# An antibody against the helix ends of PTS sugar transporter subunit IIB

A lysine at the end of a helix, directly after two acidic residues, marks this site on PTS sugar transporter subunit IIB from Bacillales. Neighboring helices and loops supply more charged side chains and exposed backbone. The binder is an antibody Fv.

Target: MNILLCCSAGMSTSLLVNKMEKAASEEGVNAKIQAVATTEVRNHINDVDVVLLGPQVRYLLNDIRKIGDEKGVPVDTINPMHYGSCNGKEVLKAAIQLIGK

Starting design: VH: EVQLVQSGAEVKKPGASVKVSCKASGYTYPVRQVHWVRQAPGQGLEWIGYILTNSGRTTYRRKFQGRVTMTADTSTSTVYMELSSLRSEDTAVYYCARHEKKDGVIFVAYWGQGTLVTVSS VL: DVQVTQSPSSLSASVGDRVTITCRSSQSVTDGQGRIELSWYLHKPGKAPQLLIYEASKRASGVPDRFSGSGSGTDFTLTISSLQPEDFATYYCQQDYSGKLTFGQGTKVEIK

In silico complex, binder last:
Amino acid sequence: MNILLCCSAGMSTSLLVNKMEKAASEEGVNAKIQAVATTEVRNHINDVDVVLLGPQVRYLLNDIRKIGDEKGVPVDTINPMHYGSCNGKEVLKAAIQLIGK
Amino acid sequence: EVQLVQSGAEVKKPGASVKVSCKASGYTYPVRQVHWVRQAPGQGLEWIGYILTNSGRTTYRRKFQGRVTMTADTSTSTVYMELSSLRSEDTAVYYCARHEKKDGVIFVAYWGQGTLVTVSS
Amino acid sequence: DVQVTQSPSSLSASVGDRVTITCRSSQSVTDGQGRIELSWYLHKPGKAPQLLIYEASKRASGVPDRFSGSGSGTDFTLTISSLQPEDFATYYCQQDYSGKLTFGQGTKVEIK
């Protein structure tokens, strides 16, 4: 499964990506996790199964969700507590639930 | 294998409504976007709209806005299309169709067998 | 609104003939990543449409290699290199513009 993260700065999510990759490895889940700026979502939307937005870019949810709807890709925000604590396991769990497997 | 199985043929009078079902099975990935397309006798394929099965959000062709309603029941993997205020020109075979994703490319690949709706006085 | 026009509307051909069908869109069908959102379908009465070509030139699974697609921008072509008895059908090009599907009017390929 391919997971796209979007945050305001891109670089603040590199730790979260690493924690999610660790959680995926520990659970035996084959996941590719990538972080991009919100302006890059259209460039990746065909290649991903889900898009998660950081809390700072929640105001773009409707705009990004429109892009996702055109390609059948679910889009939602990351729980702010999980984002702030960099809880890769819970963010990965939310991504899997949105994919609907 | 992916299968889309539609409800059976319907005969309706003008002014009535029809509700066609489309049940999906054999998925290799989650169903999200389901399209409805029709073909009237002697005519080409005409897109009606789509529904996103996980959210219930819809996009309808302008021609059908106000007359079409699409719904989804994720517990039964079934989508429905209801067309109201039927006219004789709504006589057609109605297809559901869904996308496939392969090597990062999204395209519409799977079609139901079709449902004939006949509108006659 | 996007318009998609096929040519010809119909043609007569014999088994073994090379058949060429063209499709023109009123707007470019290329997405933001340069992907071409154009497909070709075969449709016979009483049967579901069958996907032949996606992304202008890629054959769908199980589609014989006598079917090929080409083109870019607004002009696209489906070619059948050697027509077989099962190929007499109506062919549609289909464009996807932001999730909205537009079909060409169809090209009926009939036995001569």
């Amino acid at each position: 499964m391919n997971i796209l993260l979007c945050c305001s700065a891109g670089m603040s999510t590199s730790l979260l990506v690493n924690k999610m990759e660790k959680a995926a490895s520990e659970e035996g889940v084959n996941a590719k996790i990538q972080a991009v700026a919100t302006t890059e979502v259209r460039n990746h939307i065909n290649d991903v199964d889900v898009v998660l937005l950081g809390p700072q870019v929640r105001y773009l949810l409707n705009d990004i969700r429109k892009i996702g709807d055109e390609k059948g890709v679910p889009v939602d925000t990351i729980n702010p507590m999980h984002y702030g604590s960099c809880n890769g396991k819970e963010v990965l769990k939310a991504a899997i639930q949105l994919i609907g497997k | 294998e992916v299968q889309l199985v539609q409800s059976g043929a319907e005969v309706k009078k003008p002014g009535a409504s029809v509700k066609v079902s489309c049940k999906a099975s054999g998925y290799t990935y989650p169903v999200r976007q389901v399209h409805w397309v029709r073909q009237a006798p002697g005519q080409g394929l005409e897109w009606i709209g789509y529904i996103l099965t996980n959210s219930g959000r819809t996009t309808y062709r302008r021609k059908f806005q106000g007359r079409v309603t699409m719904t989804a029941d994720t517990s039964t993997s079934t989508v429905y299309m209801e067309l109201s205020s039927l006219r004789s020109e709504d006589t057609a075979v109605y297809y559901c169709a869904r996308h496939e994703k392969k090597d990062g490319v999204i395209f519409v690949a799977y079609w139901g067998q079709g449902t004939l709706v006949t509108v006659s006085s | 609104d996007v318009q998609v026009t096929q040519s010809p509307s119909s043609l007569s051909a014999s088994v073994g003939d090379r058949v060429t069908i063209t499709c023109r869109s009123s707007q470019s069908v290329t997405d933001g990543q340069g992907r071409i959102e154009l497909s070709w379908y075969l449709h016979k009465p009483g049967k579901a449409p069958q996907l032949l070509i996606y992304e202008a030139s890629k054959r769908a699974s199980g589609v014989p290699d006598r079917f090929s697609g080409s083109g870019s921008g607004t002009d696209f072509t489906l070619t059948i290199s050697s027509l077989q008895p099962e190929d007499f059908a109506t062919y549609y090009c289909q464009q996807d513009y932001s999730g909205k599907l537009t079909f060409g009017q169809g090209t009926k390929v009939e036995i001569k």

All structures here are predicted, and each change in binding comes from a computational model assessing those interfaces, with nothing measured. Each step is compared with the baseline, the best design so far. Numbering runs sequentially along each chain, without an antibody scheme.

## The charged contacts

Step 1 swaps heavy-chain Arg32 to Tyr and light-chain Gly99 to Ala. The arginine rests on target Pro74 and hydrogen-bonds to the backbone of target Ile99, while the glycine grazes target Glu70. The pair is predicted to bind far worse. The model finds no reliable placement for the variant, and the effects of the two swaps cannot be separated.

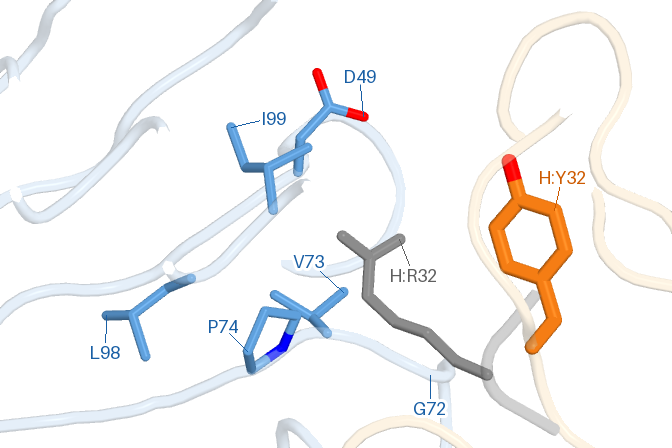
Heavy-chain Arg32 to Tyr near target Asp49, Pro74 and Ile99, with the old side chain gray, the new one orange and target residues blue. Dashes in these pictures mark polar contacts in a single prediction; only those that persist from model to model count as bonds in the text.

Step 2 combines heavy-chain Lys101 to Met with light-chain Glu37 to Gln. On the target, the lysine forms a salt bridge with Asp49, lies against Asp47 and hydrogen-bonds to the Val48 backbone; the glutamate pairs with target Lys71. This variant is predicted to bind far worse, and its position is uncertain. Both swaps keep roughly the same size but remove a charge, so losing either or both salt bridges is the likely cost.

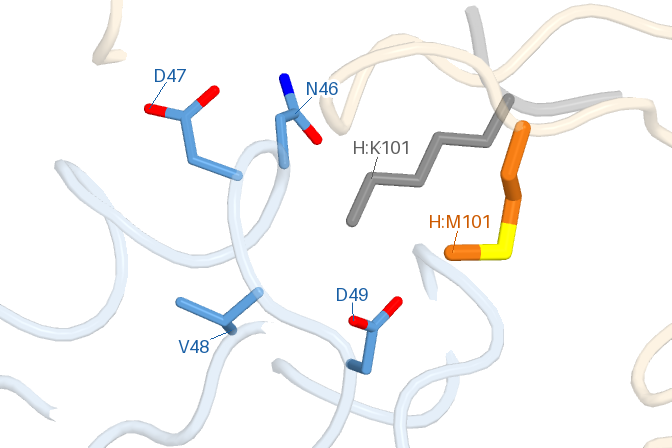
Heavy-chain Lys101 to Met, laid onto the baseline's pose beside target Asp47, Val48 and Asp49.

## Against target Asp69

Step 3 changes heavy-chain Leu52 to Thr, where the leucine leans on target Asp69. The result is predicted to bind worse. No dependable contacts emerge, but the shorter threonine may fail to cover the same surface.

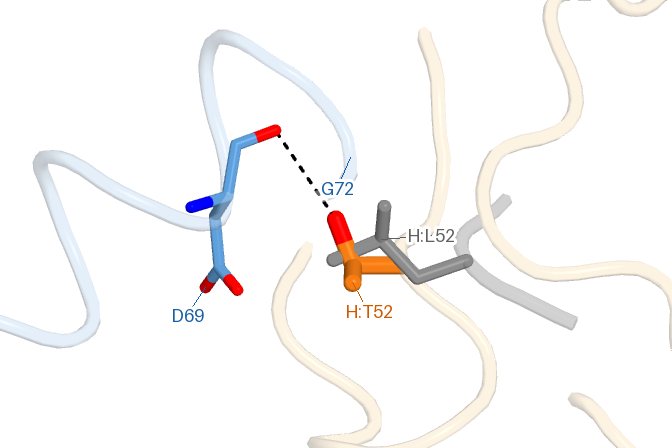
Heavy-chain Leu52 to Thr beside target Asp69 and Gly72.

Step 4 tries heavy-chain Leu52 to Asn at the same contact with target Asp69. With asparagine, the antibody is predicted to bind far worse and has no clear docking position. Asparagine is close to leucine in size, so both results suggest that nonpolar character matters here.

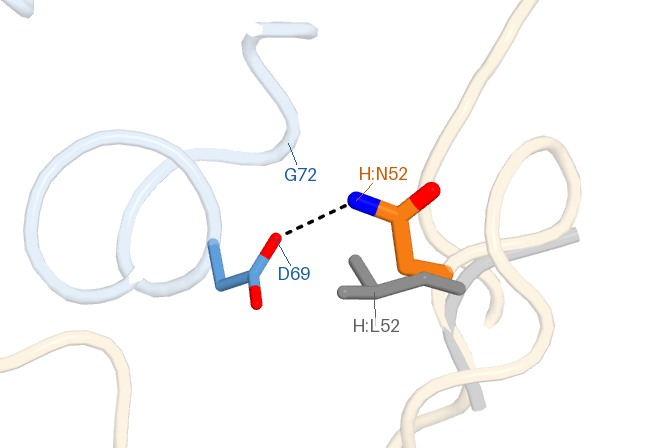
Heavy-chain Leu52 to Asn beside target Asp69 and Gly72.

## Across the binding loops

Step 5 swaps heavy-chain Pro30 to Ser; the proline only brushes target Ile99 and Gly100. Predicted binding is about the same, and the baseline keeps proline. Serine makes no lasting target contact, consistent with a peripheral position.

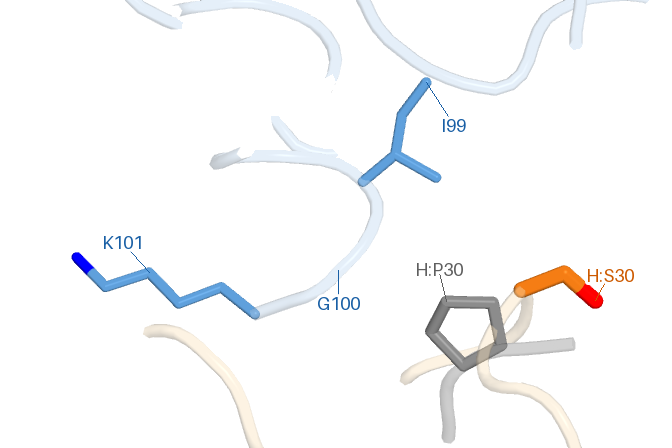
Heavy-chain Pro30 to Ser near target Ile99 and Gly100.

Step 6 changes heavy-chain Lys101 to Tyr, replacing the partner of target Asp47, Val48 and Asp49. The variant is predicted to bind worse. Its placement is unresolved, but a neutral ring cannot reproduce the salt bridge, which suggests that this acidic patch favors a positive charge.

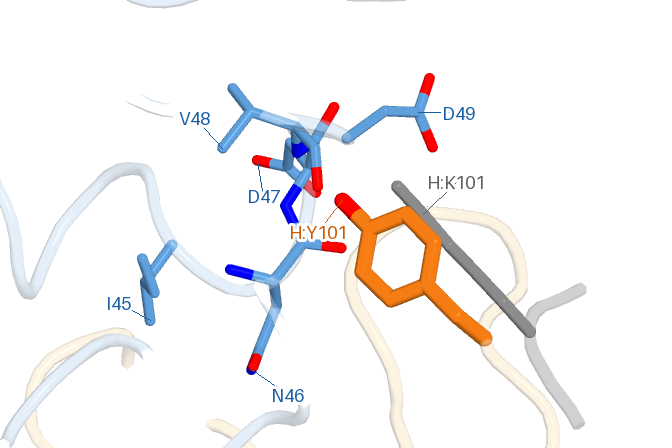
Heavy-chain Lys101 to Tyr, laid onto the baseline's pose beside target Asp47, Val48 and Asp49.

Step 7 swaps light-chain Gly99 to Ser, at the faint contact with target Glu70. This small addition leaves an antibody that is predicted to bind far worse, with no trustworthy bound arrangement. The contacts do not explain the loss; the loop may need glycine's backbone freedom or lack room for a side chain. Either could also apply to the alanine in step 1.

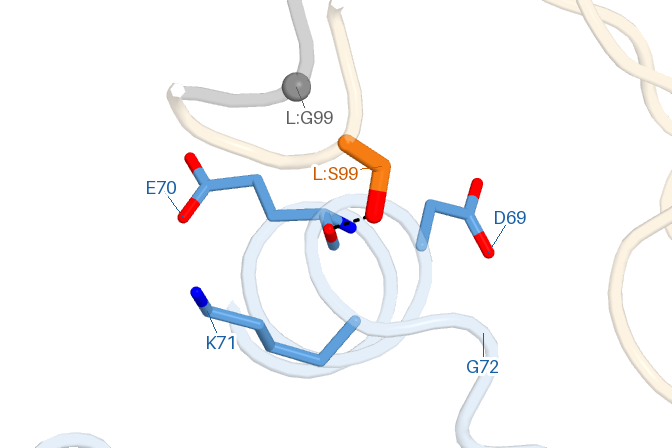
Light-chain Gly99 to Ser near target Glu70 and Lys71.

## The second heavy-chain loop

Step 8 pairs heavy-chain Leu52 to Gln with heavy-chain Arg57 to Gln. Both original residues touch target Asp69, the arginine through a salt bridge, and the arginine also lies against the like-charged target Arg65. The double swap is predicted to bind worse, and the model cannot place it reliably. Any relief of repulsion seems outweighed by losing the salt bridge, the leucine's packing or both.

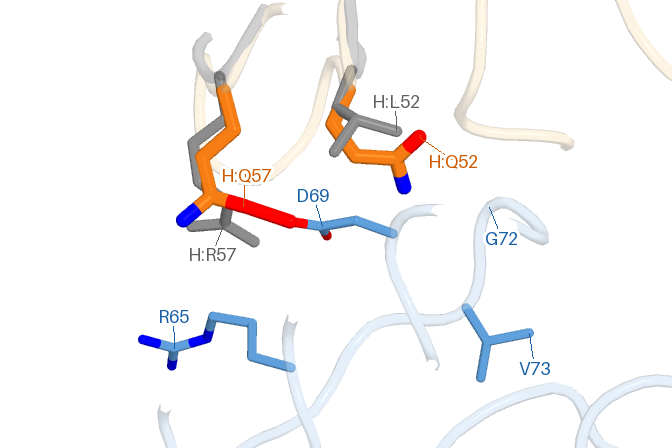
Heavy-chain Leu52 to Gln and Arg57 to Gln beside target Arg65 and Asp69.

Step 9 changes heavy-chain Asn54 to Tyr, where asparagine scarcely reaches target Leu98. The variant is predicted to bind better and becomes the baseline. Tyrosine hydrogen-bonds to target Asp69 and lies across target Gly72, Pro74 and Lys101. Heavy-chain Arg32 also gains a hydrogen bond to the target Asp49 backbone and packing against target Ile99. The ring probably fills space that asparagine leaves open, while its hydroxyl suits the acidic neighbor.

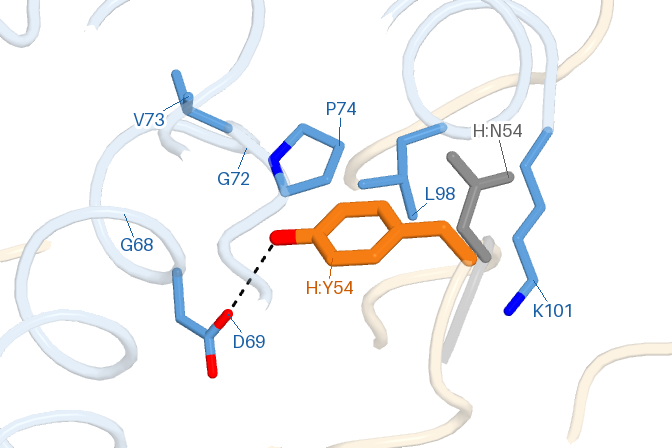
Heavy-chain Asn54 to Tyr among target Asp69, Gly72, Pro74 and Lys101.

## Around target Glu70 and Asp47

Step 10 swaps light-chain Ser98 to Lys; the serine sits against target Glu70. The lysine version is predicted to bind better and is carried forward. It keeps that contact and approaches the like-charged target Arg42. No salt bridge appears, so general attraction to the glutamate is only a tentative explanation.

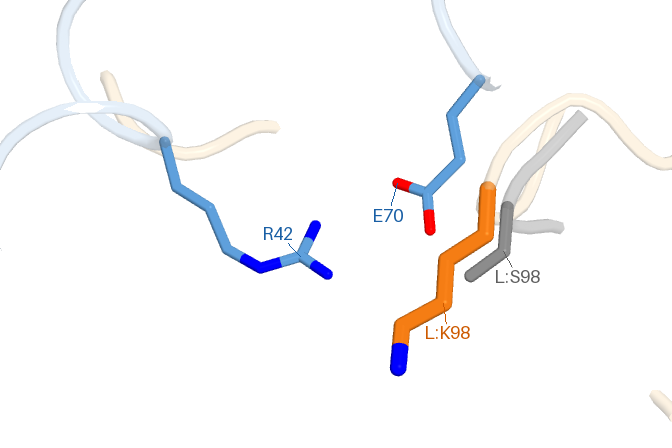
Light-chain Ser98 to Lys near target Arg42 and Glu70.

Step 11 combines heavy-chain His99 to Arg with light-chain Arg35 to Tyr. The histidine skims target Lys71 and Gly72, and the light-chain arginine forms a salt bridge with target Asp47. This design is predicted to bind better, so both swaps enter the baseline.

The new arginine still only skims the target, while the tyrosine rests on target Asn46 and hydrogen-bonds to target Asp47. Elsewhere, light-chain Asp31 gains a salt bridge with target Lys71, heavy-chain Lys101 bonds to the target Asn46 backbone, and heavy-chain Tyr54 reaches target Val73. Heavy-chain Gln33 loses its backbone bonds to target Asp69 and Glu70, and heavy-chain Arg32 its packing against target Ile99. The gain may reflect this wider resettling and cannot be assigned to either swap.

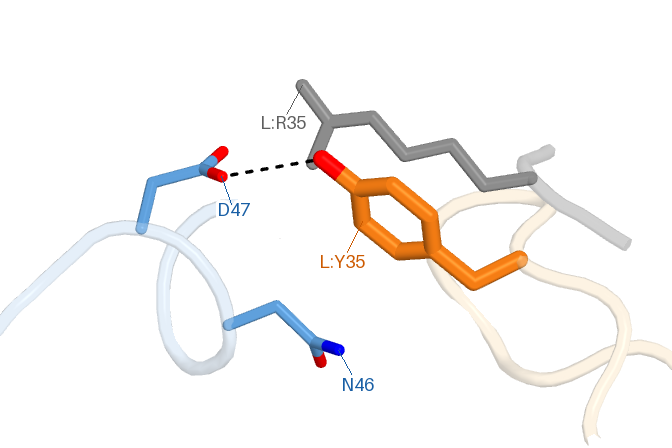
Light-chain Arg35 to Tyr beside target Asn46 and Asp47.

## The first loop of each chain

Step 12 changes light-chain Gln33 to Leu. In the baseline, this glutamine nestles against target Arg42, Asn43, His44 and Asn46, hydrogen-bonding to target Asp47 and the backbone of Asn43, Ile45 and Asn46. The variant is predicted to bind far worse. Leucine retains only packing against target Asn43 and Asn46. Light-chain Tyr35 loses its bond to target Asp47, and heavy-chain Lys101 its salt bridge with target Asp49. The amide probably anchors a polar network that a hydrocarbon cannot sustain.

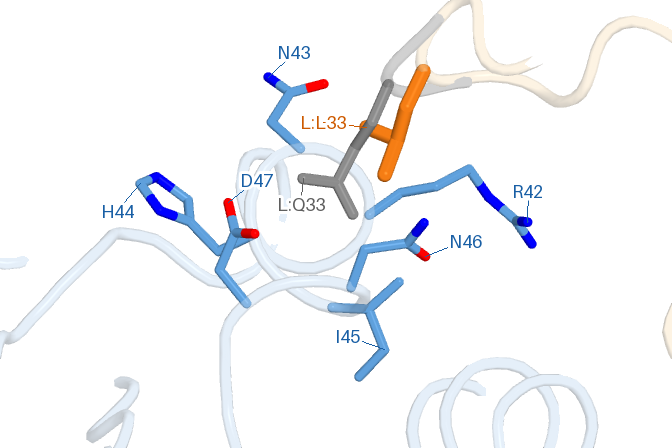
Light-chain Gln33 to Leu against target Arg42 through Asp47.

Step 13 swaps heavy-chain Gln33 to Trp, where glutamine now makes only glancing contact with target Asp69. With tryptophan, the design is predicted to bind worse. The ring covers target Asp69 through Gly72, and heavy-chain Arg57 and Arg99 gain packing. However, heavy-chain Arg32 loses its bond to the target Gly72 backbone, and heavy-chain Lys101 its salt bridge. The bulk seems to add surface contact at the expense of polar anchors.

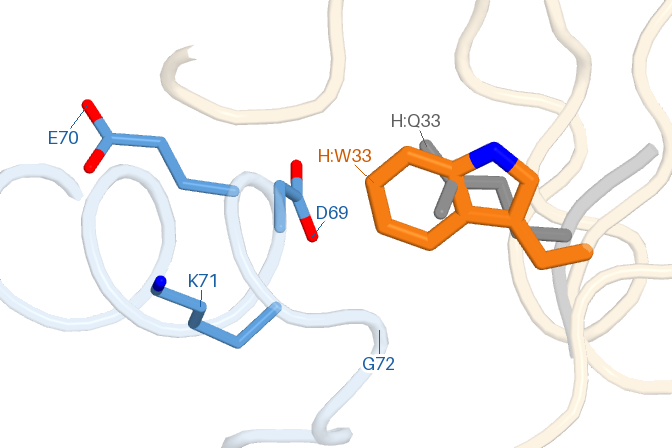
Heavy-chain Gln33 to Trp against target Asp69 through Gly72.

Step 14 changes light-chain Gly32 to Ser, at a light touch on target Asn43. Predicted binding is essentially unchanged, so glycine stays. Serine adds a hydrogen bond to the target Arg42 backbone, which may merely replace one with water.

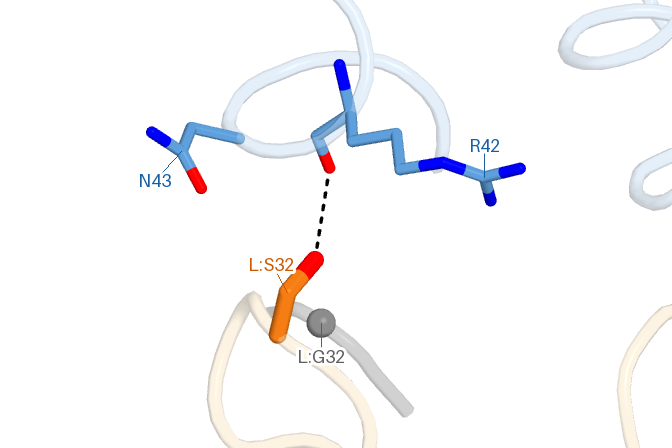
Light-chain Gly32 to Ser beside target Arg42 and Asn43.

Step 15 pairs heavy-chain Arg32 to Gln with light-chain Asp31 to Trp. The arginine rests on target Pro74 and bonds to the backbone of target Asp49, Gly72 and Ile99; the aspartate pairs with target Lys71. The combination is predicted to bind worse. Glutamine keeps only the Ile99 bond, and tryptophan trades the salt bridge for packing against target Arg42 and Lys71. Heavy-chain Gln33 and Tyr50 gain bonds to the target backbone, while heavy-chain Lys101 and Gly104 lose their bonds to target Asn46. The lost polar contacts probably outweigh the additions, though either swap could be responsible.

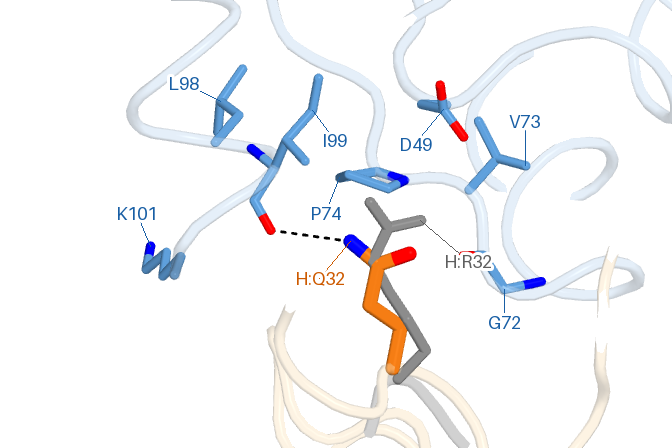
Heavy-chain Arg32 to Gln near target Asp49, Gly72, Pro74 and Ile99.

## The whole interface

The best design is the baseline from step 11, carrying heavy-chain Tyr54 and Arg99 with light-chain Tyr35 and Lys98. It is predicted to bind far better than the start, and its interface is modelled with confidence.

Final design: VH: EVQLVQSGAEVKKPGASVKVSCKASGYTYPVRQVHWVRQAPGQGLEWIGYILTYSGRTTYRRKFQGRVTMTADTSTSTVYMELSSLRSEDTAVYYCARREKKDGVIFVAYWGQGTLVTVSS VL: DVQVTQSPSSLSASVGDRVTITCRSSQSVTDGQGYIELSWYLHKPGKAPQLLIYEASKRASGVPDRFSGSGSGTDFTLTISSLQPEDFATYYCQQDYKGKLTFGQGTKVEIK

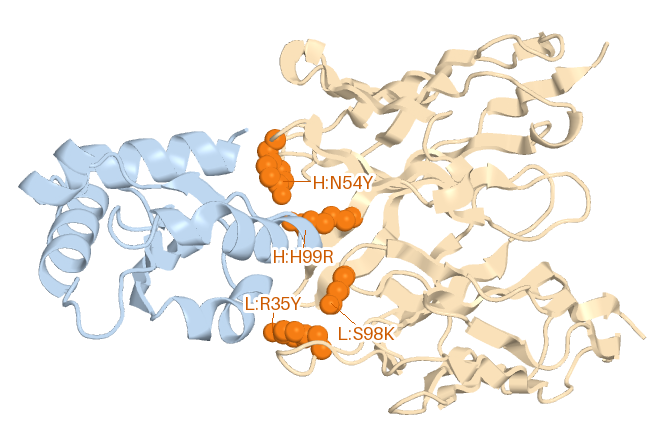
The final complex, with the target pale blue, the binder pale orange and side chains that differ from the start as orange spheres.

The predictions favor a binder that meets this target's charges and exposed backbone with matching polar groups. Single swaps support a positive charge at heavy-chain 101 facing target Asp49, an amide at light-chain 33 and lysine at light-chain 98. Around target Asp69, they favor nonpolar leucine at heavy-chain 52 and a hydrogen-bonding aromatic ring at heavy-chain 54. Heavy-chain Arg32, Arg57 and Arg99 and light-chain Asp31, Tyr35 and Glu37 belong to the favored set, though their evidence comes only from paired swaps.

The predictions argue against neutralizing heavy-chain Lys101, making light-chain Gln33 hydrophobic, putting polar side chains at heavy-chain 52, crowding heavy-chain 33 or adding a side chain at light-chain Gly99. Extra packing is favored where the main polar anchors stay in place.